Shaping a minibinder against an Actinomycetota protein

The target is an unannotated protein from Actinomycetota, or possibly one domain of it.

Target sequence: MKKFFALTLVVLSGVVPASSAHAATSGQRNALHSAQAYIAMAGFSKAGLTKQLVYERFSKSEARWAVNHVRVSWNAEAVQSARAYLKMTSFSREGLITQLEYEGFTHSQAVYGVRKAYR

The 90-residue binder starts as: MDELKELVAVFFNAARSIVTYKEDGDEEGVKRLRGLLKEAKKKLKKYPGEDDKALRRFLKALEKAIENPGDEAIWRKVRRDFLKVAERLR

The predicted pose of the binder on its target:
């Protein structure tokens, strides 16, 4: 008889809409941790980092979630990548823009990165 | 130091770009980036950490991966070794 009171009391508390909206899955958290490790080491485009996480066997949705939640400026990543290349060898301005686009930067990000790094 | 980190980042990103150039059949892009990697190796020899075992393992794996662009197992090793080098350079 008294066991019914305990069961009835808990039924409505199964709703967790707002806290679930903030909770990342284990897969999402691990993908974000991996994204942060890559960004800490090298300049990455958003597209390039997404591909990198898929290569690590994160799902496409986990990789996309991670690159949208990593705290980074993609323009700043383009600057970092452009500067790193210029320390190794000479590039024409246009050649370096093309190289950054091959890395998955948008045209505007590549132009921005090269403009800031070239000099 | 930051310069060694930038060098390691160039190795990794240029190798990834070589794979893309090979997939596109762009032989001039491959040749250009192989030349860049050769210059980067020369610059590496002047850094005190160039004999680091994790770094040497990463570079050896990277060379193998460039010659085997579709081999997921080799590229998984490259990524693992890259992150291990990143940890040691922290």
């Amino acid at each position: 008889m008294k066991k019914f009171f305990a069961l009835t009391l808990v039924v409505l508390s199964g709703v967790v809409p707002a806290s679930s909206a903030h909770a990342a899955t284990s897969g999402q958290r691990n993908a974000l941790h991996s994204a942060q490790a890559y960004i800490a080491m090298a300049g990455f485009s958003k597209a390039g980092l997404t591909k990198q996480l898929v290569y690590e066997r994160f799902s496409k949705s986990e990789a996309r979630w991670a690159v949208n939640h990593v705290r980074v400026s993609w323009n700043a990543e383009a600057v970092q990548s452009a500067r790193a290349y210029l320390k190794m060898t000479s590039f024409s301005r246009e050649g370096l823009i093309t190289q950054l686009e091959y890395e998955g930067f948008t045209h505007s990000q590549a132009v921005y990165g090269v403009r800031k790094a070239y000099r | 130091m930051d310069e060694l980190k930038e060098l390691v980042a160039v190795f990794f990103n240029a190798a990834r770009s070589i794979v893309t150039y090979k997939e596109d059949g762009d032989e001039e892009g491959v040749k250009r980036l192989r030349g860049l990697l050769k210059e980067a190796k020369k610059k590496l020899k002047k850094y005190p950490g160039e004999d680091d075992k994790a770094l040497r393992r990463f570079l050896k794996a990277l060379e193998k991966a460039i010659e085997n662009p579709g081999d997921e197992a080799i590229w998984r090793k490259v990524r693992r070794d890259f992150l291990k080098v990143a940890e040691r350079l922290r």

The site is mostly helical, with aromatic and greasy side chains (Y38, M41, F44, Y85, M88, Y102) among polar ones (Q52, K87, Q99). Residues written this way are the target's, while binder residues go by position. All structures and outcomes here are model predictions rather than measurements.

What happens with E to F at position 6 and V to R at position 10, both in helix 1? The pair is predicted to be very harmful, and the model cannot place the variant reliably. The glutamate paired with K87, and the valine lay against A84 and M88. Removing a salt bridge and pushing a charge into a greasy contact could each be costly.

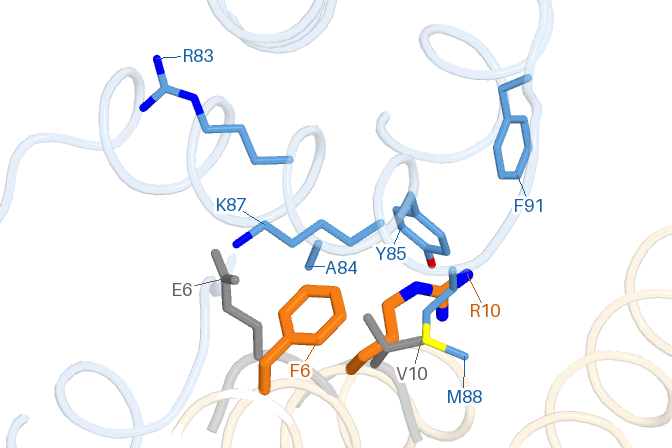
Positions 6 (E to F) and 10 (V to R) near A84, K87 and M88, with old side chains gray, new ones orange and target residues blue. Throughout, dashed lines are the polar contacts of just the one model drawn; the text follows the consensus of the predictions, so the two can differ.

How about T to L at position 20 and L to M at position 83, in helix 4? These are predicted to be harmless, without clear gain. Leucine keeps threonine's contact with Y102 and adds a backbone hydrogen bond, while methionine keeps A37 but loses Y38. The starting design remains the current lead.

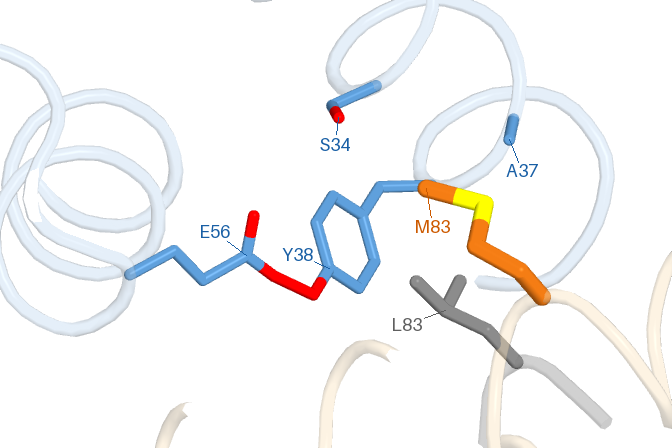
L to M at position 83, beside A37 and Y38.

Does E to I at position 6 work with F to Y at position 12? The variant is computed to be unfavorable. Isoleucine touches A84 and K87 but cannot form the salt bridge. Tyrosine keeps F44 and hydrogen-bonds to Q52 but leaves Y38, so the new bond may not repay the losses.

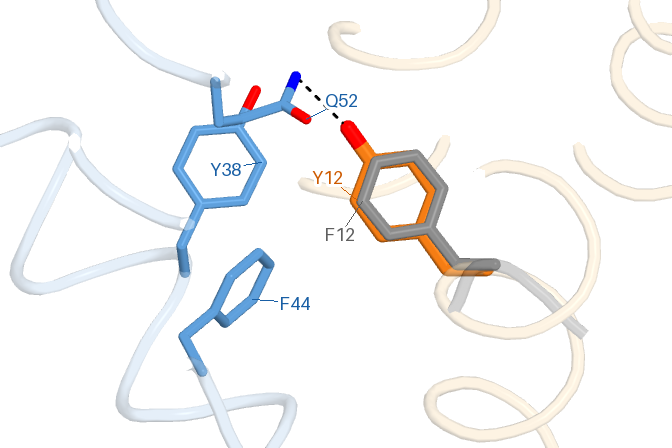
F to Y at position 12, among Y38, F44 and Q52.

What follows from E to D at position 3, R to Q at position 16, T to R at position 20 and R to N at position 76? The variant is much more likely to bind, by the model, and becomes the current lead. Aspartate gains a salt bridge to K87, and asparagine removes a positive charge near R57. Glutamine gives up F44 and Q52, while the new arginine still rests on Y102. The binder shifts, bringing position 6 to A42 and Q80. Better charge matching is plausible, though no single mutation can take the credit.

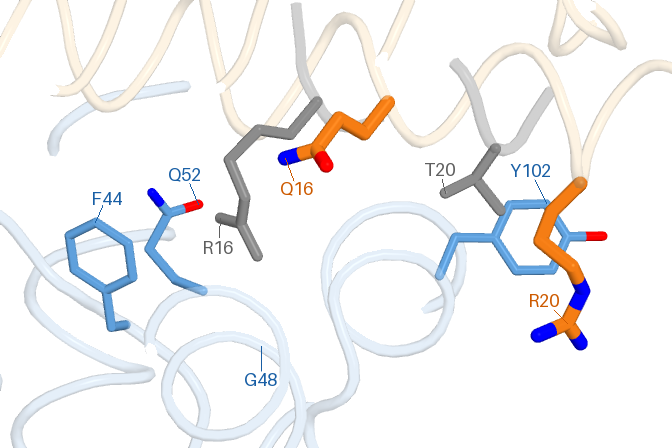
R to Q at position 16 and T to R at position 20, with F44, Q52 and Y102.

Next, what of D to E at position 3, L to F at position 33, L to V at position 62 and R to Y at position 79? Together they are computed to be strongly unfavorable. Position 3 loses its salt bridge, and the binder shifts. Phenylalanine, in helix 2, reaches Y85, F91 and Q99, where leucine only grazed Q99. Tyrosine adds Q52 to arginine's contact with Y55, and position 62 stays off the interface. Extra contacts need not improve a design.

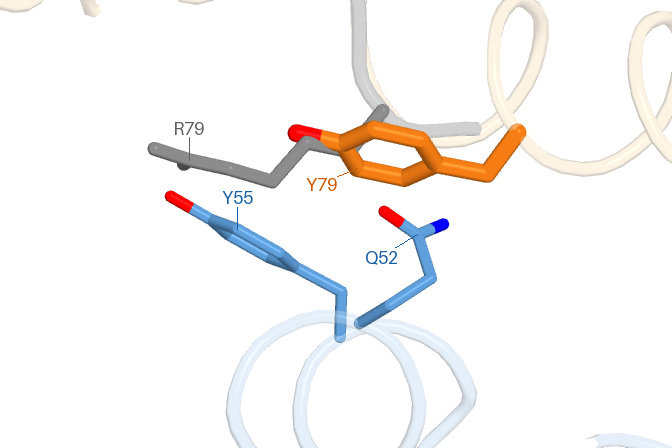
R to Y at position 79, beside Q52 and Y55.

How do L to M at position 33 and F to L at position 82 fare? By the model, binding becomes far less likely. Methionine settles against Q99, while leucine keeps Y38 and M41 but loses Q52 as the binder moves. The phenyl ring may fill this aromatic patch better than a smaller side chain can.

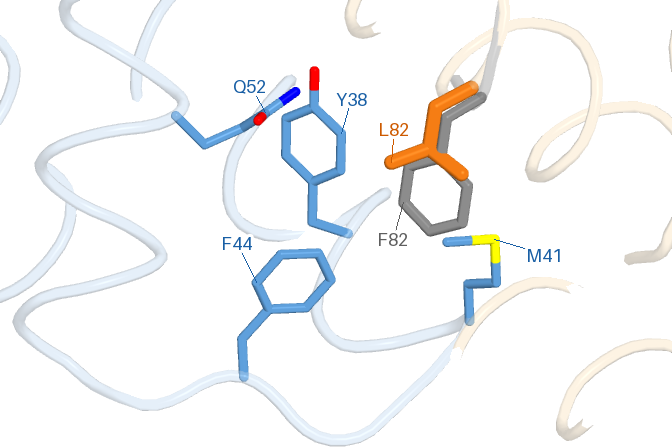
F to L at position 82 near Y38, M41 and Q52, with the old binder overlaid on the new pose.

What about E to Q at position 6 with L to T at position 36? This is predicted to be harmless, and the current lead stays. Glutamine keeps the hydrogen bond to Q80 and replaces the K87 salt bridge with another hydrogen bond, suggesting that polarity can stand in for charge. Threonine retains leucine's contacts with Y85, M88 and T89.

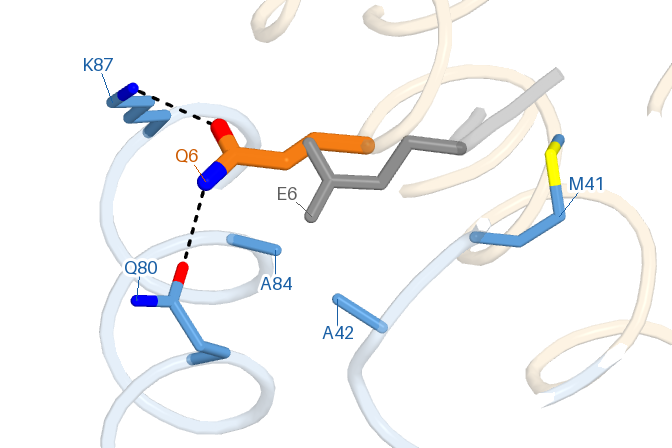
E to Q at position 6, near Q80 and K87.

Can the binder take E to V at position 6, N to R at position 13, R to L at position 79 and F to M at position 82? The set is predicted to be severely harmful, leaving no dependable pose. Valine cannot make glutamate's polar bonds, and arginine may crowd F44, where asparagine sat. The side chains that met Y55 and Y38 change too, so the cause is unclear.

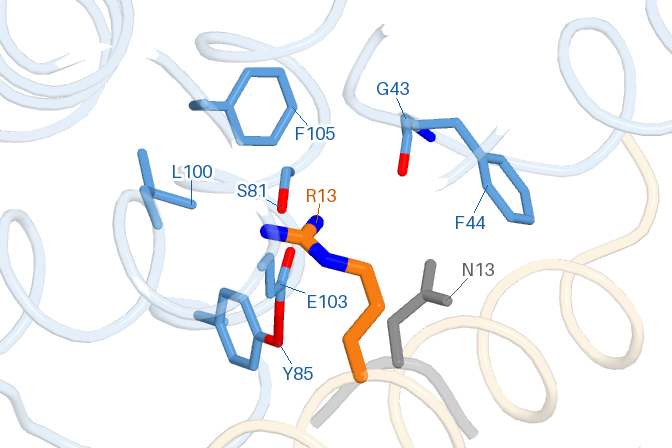
N to R at position 13 near G43 and F44, with the variant overlaid on the earlier pose.

What comes of N to G at position 13 and L to M at position 83? The computed effect is very unfavorable, and the placement is uncertain. The old side chains touched F44 and E56, respectively. Methionine was tolerated in an earlier background, so suspicion falls on glycine, which removes a side chain and may loosen helix 1.

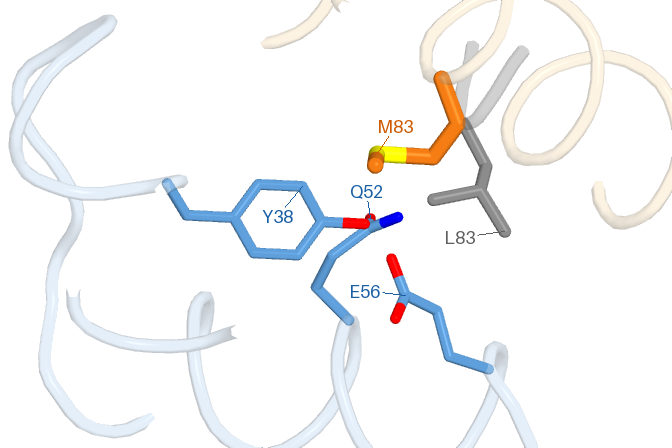
L to M at position 83, near Y38, Q52 and E56.

Consider S to L at position 17, R to F at position 20, D to W at position 24 and R to I at position 79: how do they do? The model finds this variant far less likely to bind and settles on no trustworthy pose. Serine and aspartate hydrogen-bonded to Q99 and Y102, and the arginines lay against Y102 and Y55. These partners probably suit polar side chains better than uniformly hydrophobic ones.

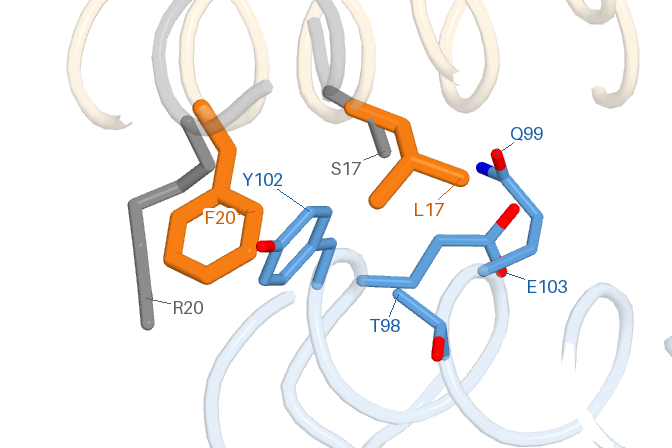
S to L at position 17 and R to F at position 20 near Q99 and Y102, with the variant overlaid on the earlier pose.

What is the effect of K to I at position 5 and A to N at position 14? It is predicted to be highly harmful. Isoleucine firms up a faint contact with M41. Asparagine keeps alanine's contact with Y85 and hydrogen-bonds to Y85 and Q99, but position 17 loses its own bond to Q99. The larger side chain may disturb its neighbors.

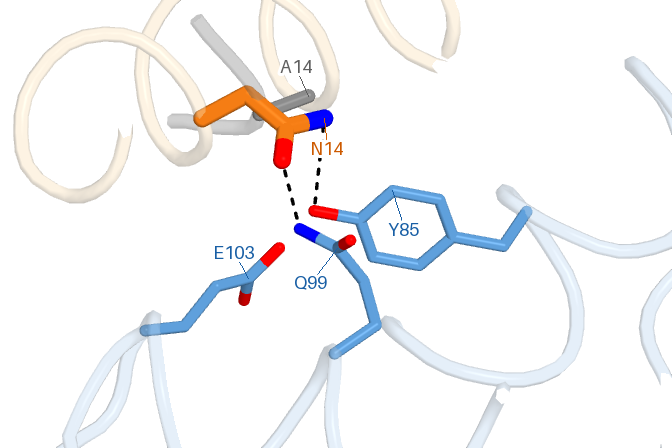
A to N at position 14, beside Y85 and Q99.

Where do E to L at position 6, L to Q at position 36, L to Y at position 83 and R to Y at position 90 leave the design? They are computed to be deeply unfavorable, with no credible complex. Position 6 gives up its polar group, and a polar amide replaces the leucine against Y85 and M88. Tyrosines replace residues that touched E56 and A37. Any of these could be responsible.

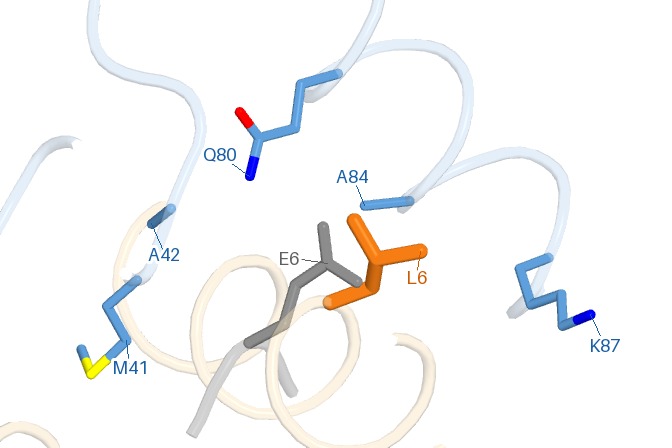
E to L at position 6, near Q80 and K87.

How does helix 1 respond to E to M at position 6, A to R at position 14, R to V at position 20 and Y to L at position 21? Binding is much less likely, by the model, which cannot dock the variant convincingly. Methionine and leucine lack the groups that bonded to K87 and Q99. Arginine may not fit beside Y85, and valine offers Y102 less surface.

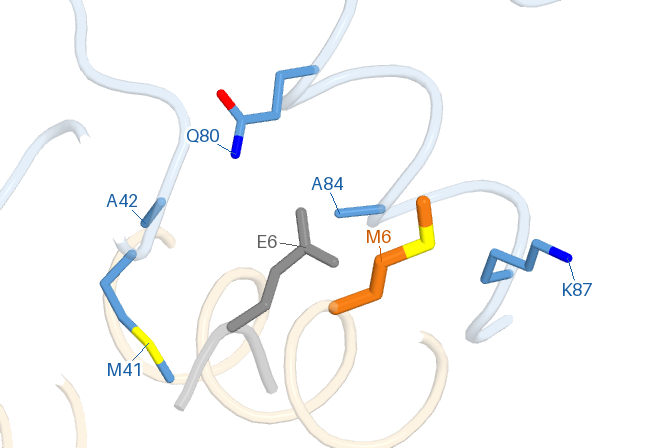
E to M at position 6, near Q80 and K87.

What if we make L to Y at position 36 and R to K at position 79? The prediction is that they are very harmful, with the pose left unresolved. Tyrosine may be too bulky for leucine's place among Y85, M88 and T89. Lysine keeps the charge but lacks the flat guanidinium group that could suit Y55.

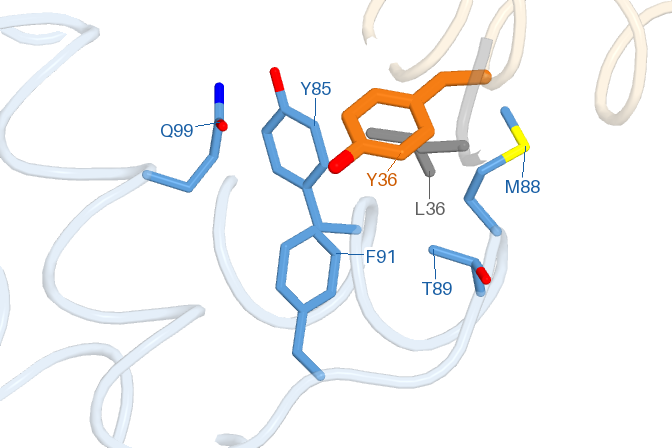
L to Y at position 36, among Y85, M88, T89 and F91.

How does L to M at position 33 do alongside G to A at position 49? The pair is predicted to be helpful, and this variant becomes the current lead. Flexible methionine reaches F91 and Q99, where leucine only brushed Q99, and position 12 regains Y38 and F44. Position 49 lies in a loop without steady target contact, though alanine might stiffen it. Neither mutation is tested alone, but the result points to position 82 as the trouble in the earlier variant with methionine at position 33.

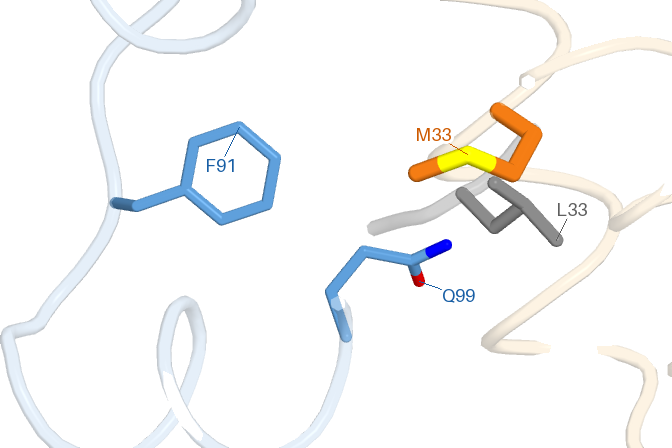
L to M at position 33, beside F91 and Q99.

And L to M at position 7, N to D at position 76, L to I at position 83 and E to V at position 87? These are computed to be unfavorable. Methionine keeps M88, aspartate loses asparagine's slight contact with Y55 and R57, and position 87 stays clear of the target. Isoleucine trades Y38 for E56, a poorer chemical match. Position 12 also leaves Y38 and position 3 loses its salt bridge, which may contribute.

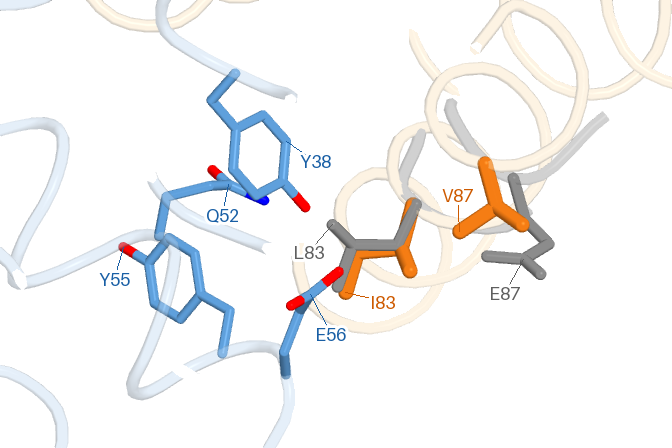
L to I at position 83 and E to V at position 87 near Y38 and E56, with the old binder overlaid on the new pose.

The best design carries forward D at position 3, Q at 16, R at 20, M at 33, A at 49 and N at 76. By the model, it is far more likely to bind than the start, and its interface is confidently predicted.

Final sequence: MDDLKELVAVFFNAAQSIVRYKEDGDEEGVKRMRGLLKEAKKKLKKYPAEDDKALRRFLKALEKAIENPGDEAIWNKVRRDFLKVAERLR

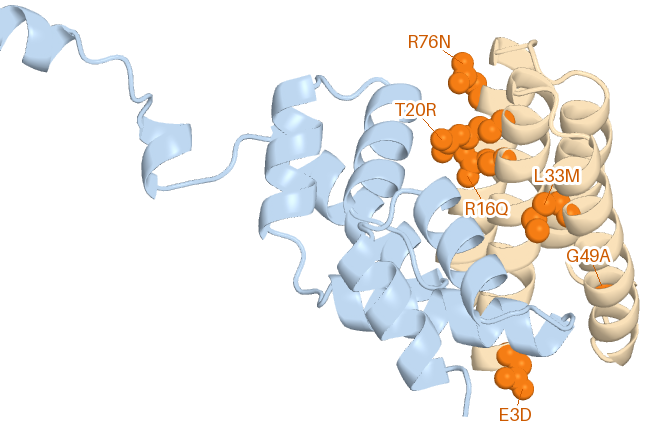
The final complex, with the target pale blue, the binder pale orange and changed side chains as orange spheres.

The predictions favor greasy contacts bordered by polar ones, though all the evidence comes from combined mutations. Positions 12 and 82 suit phenylalanine against Y38 and F44, supported by leucine at 83. The patch around A84, M88 and F91 suits valine at 10, leucine or threonine at 36, and methionine at 33. K87 is best met by aspartate at 3 and glutamate or glutamine at 6. Serine at 17, tyrosine at 21 and aspartate at 24 supply hydrogen bonds to Q99 and Y102, while arginine at 79 meets Q52 and Y55. The predictions discourage hydrophobic residues at 6, large ones at 10 or 14, glycine or arginine at 13, tyrosine at 36, and replacing the ring at 82 or the arginine at 79.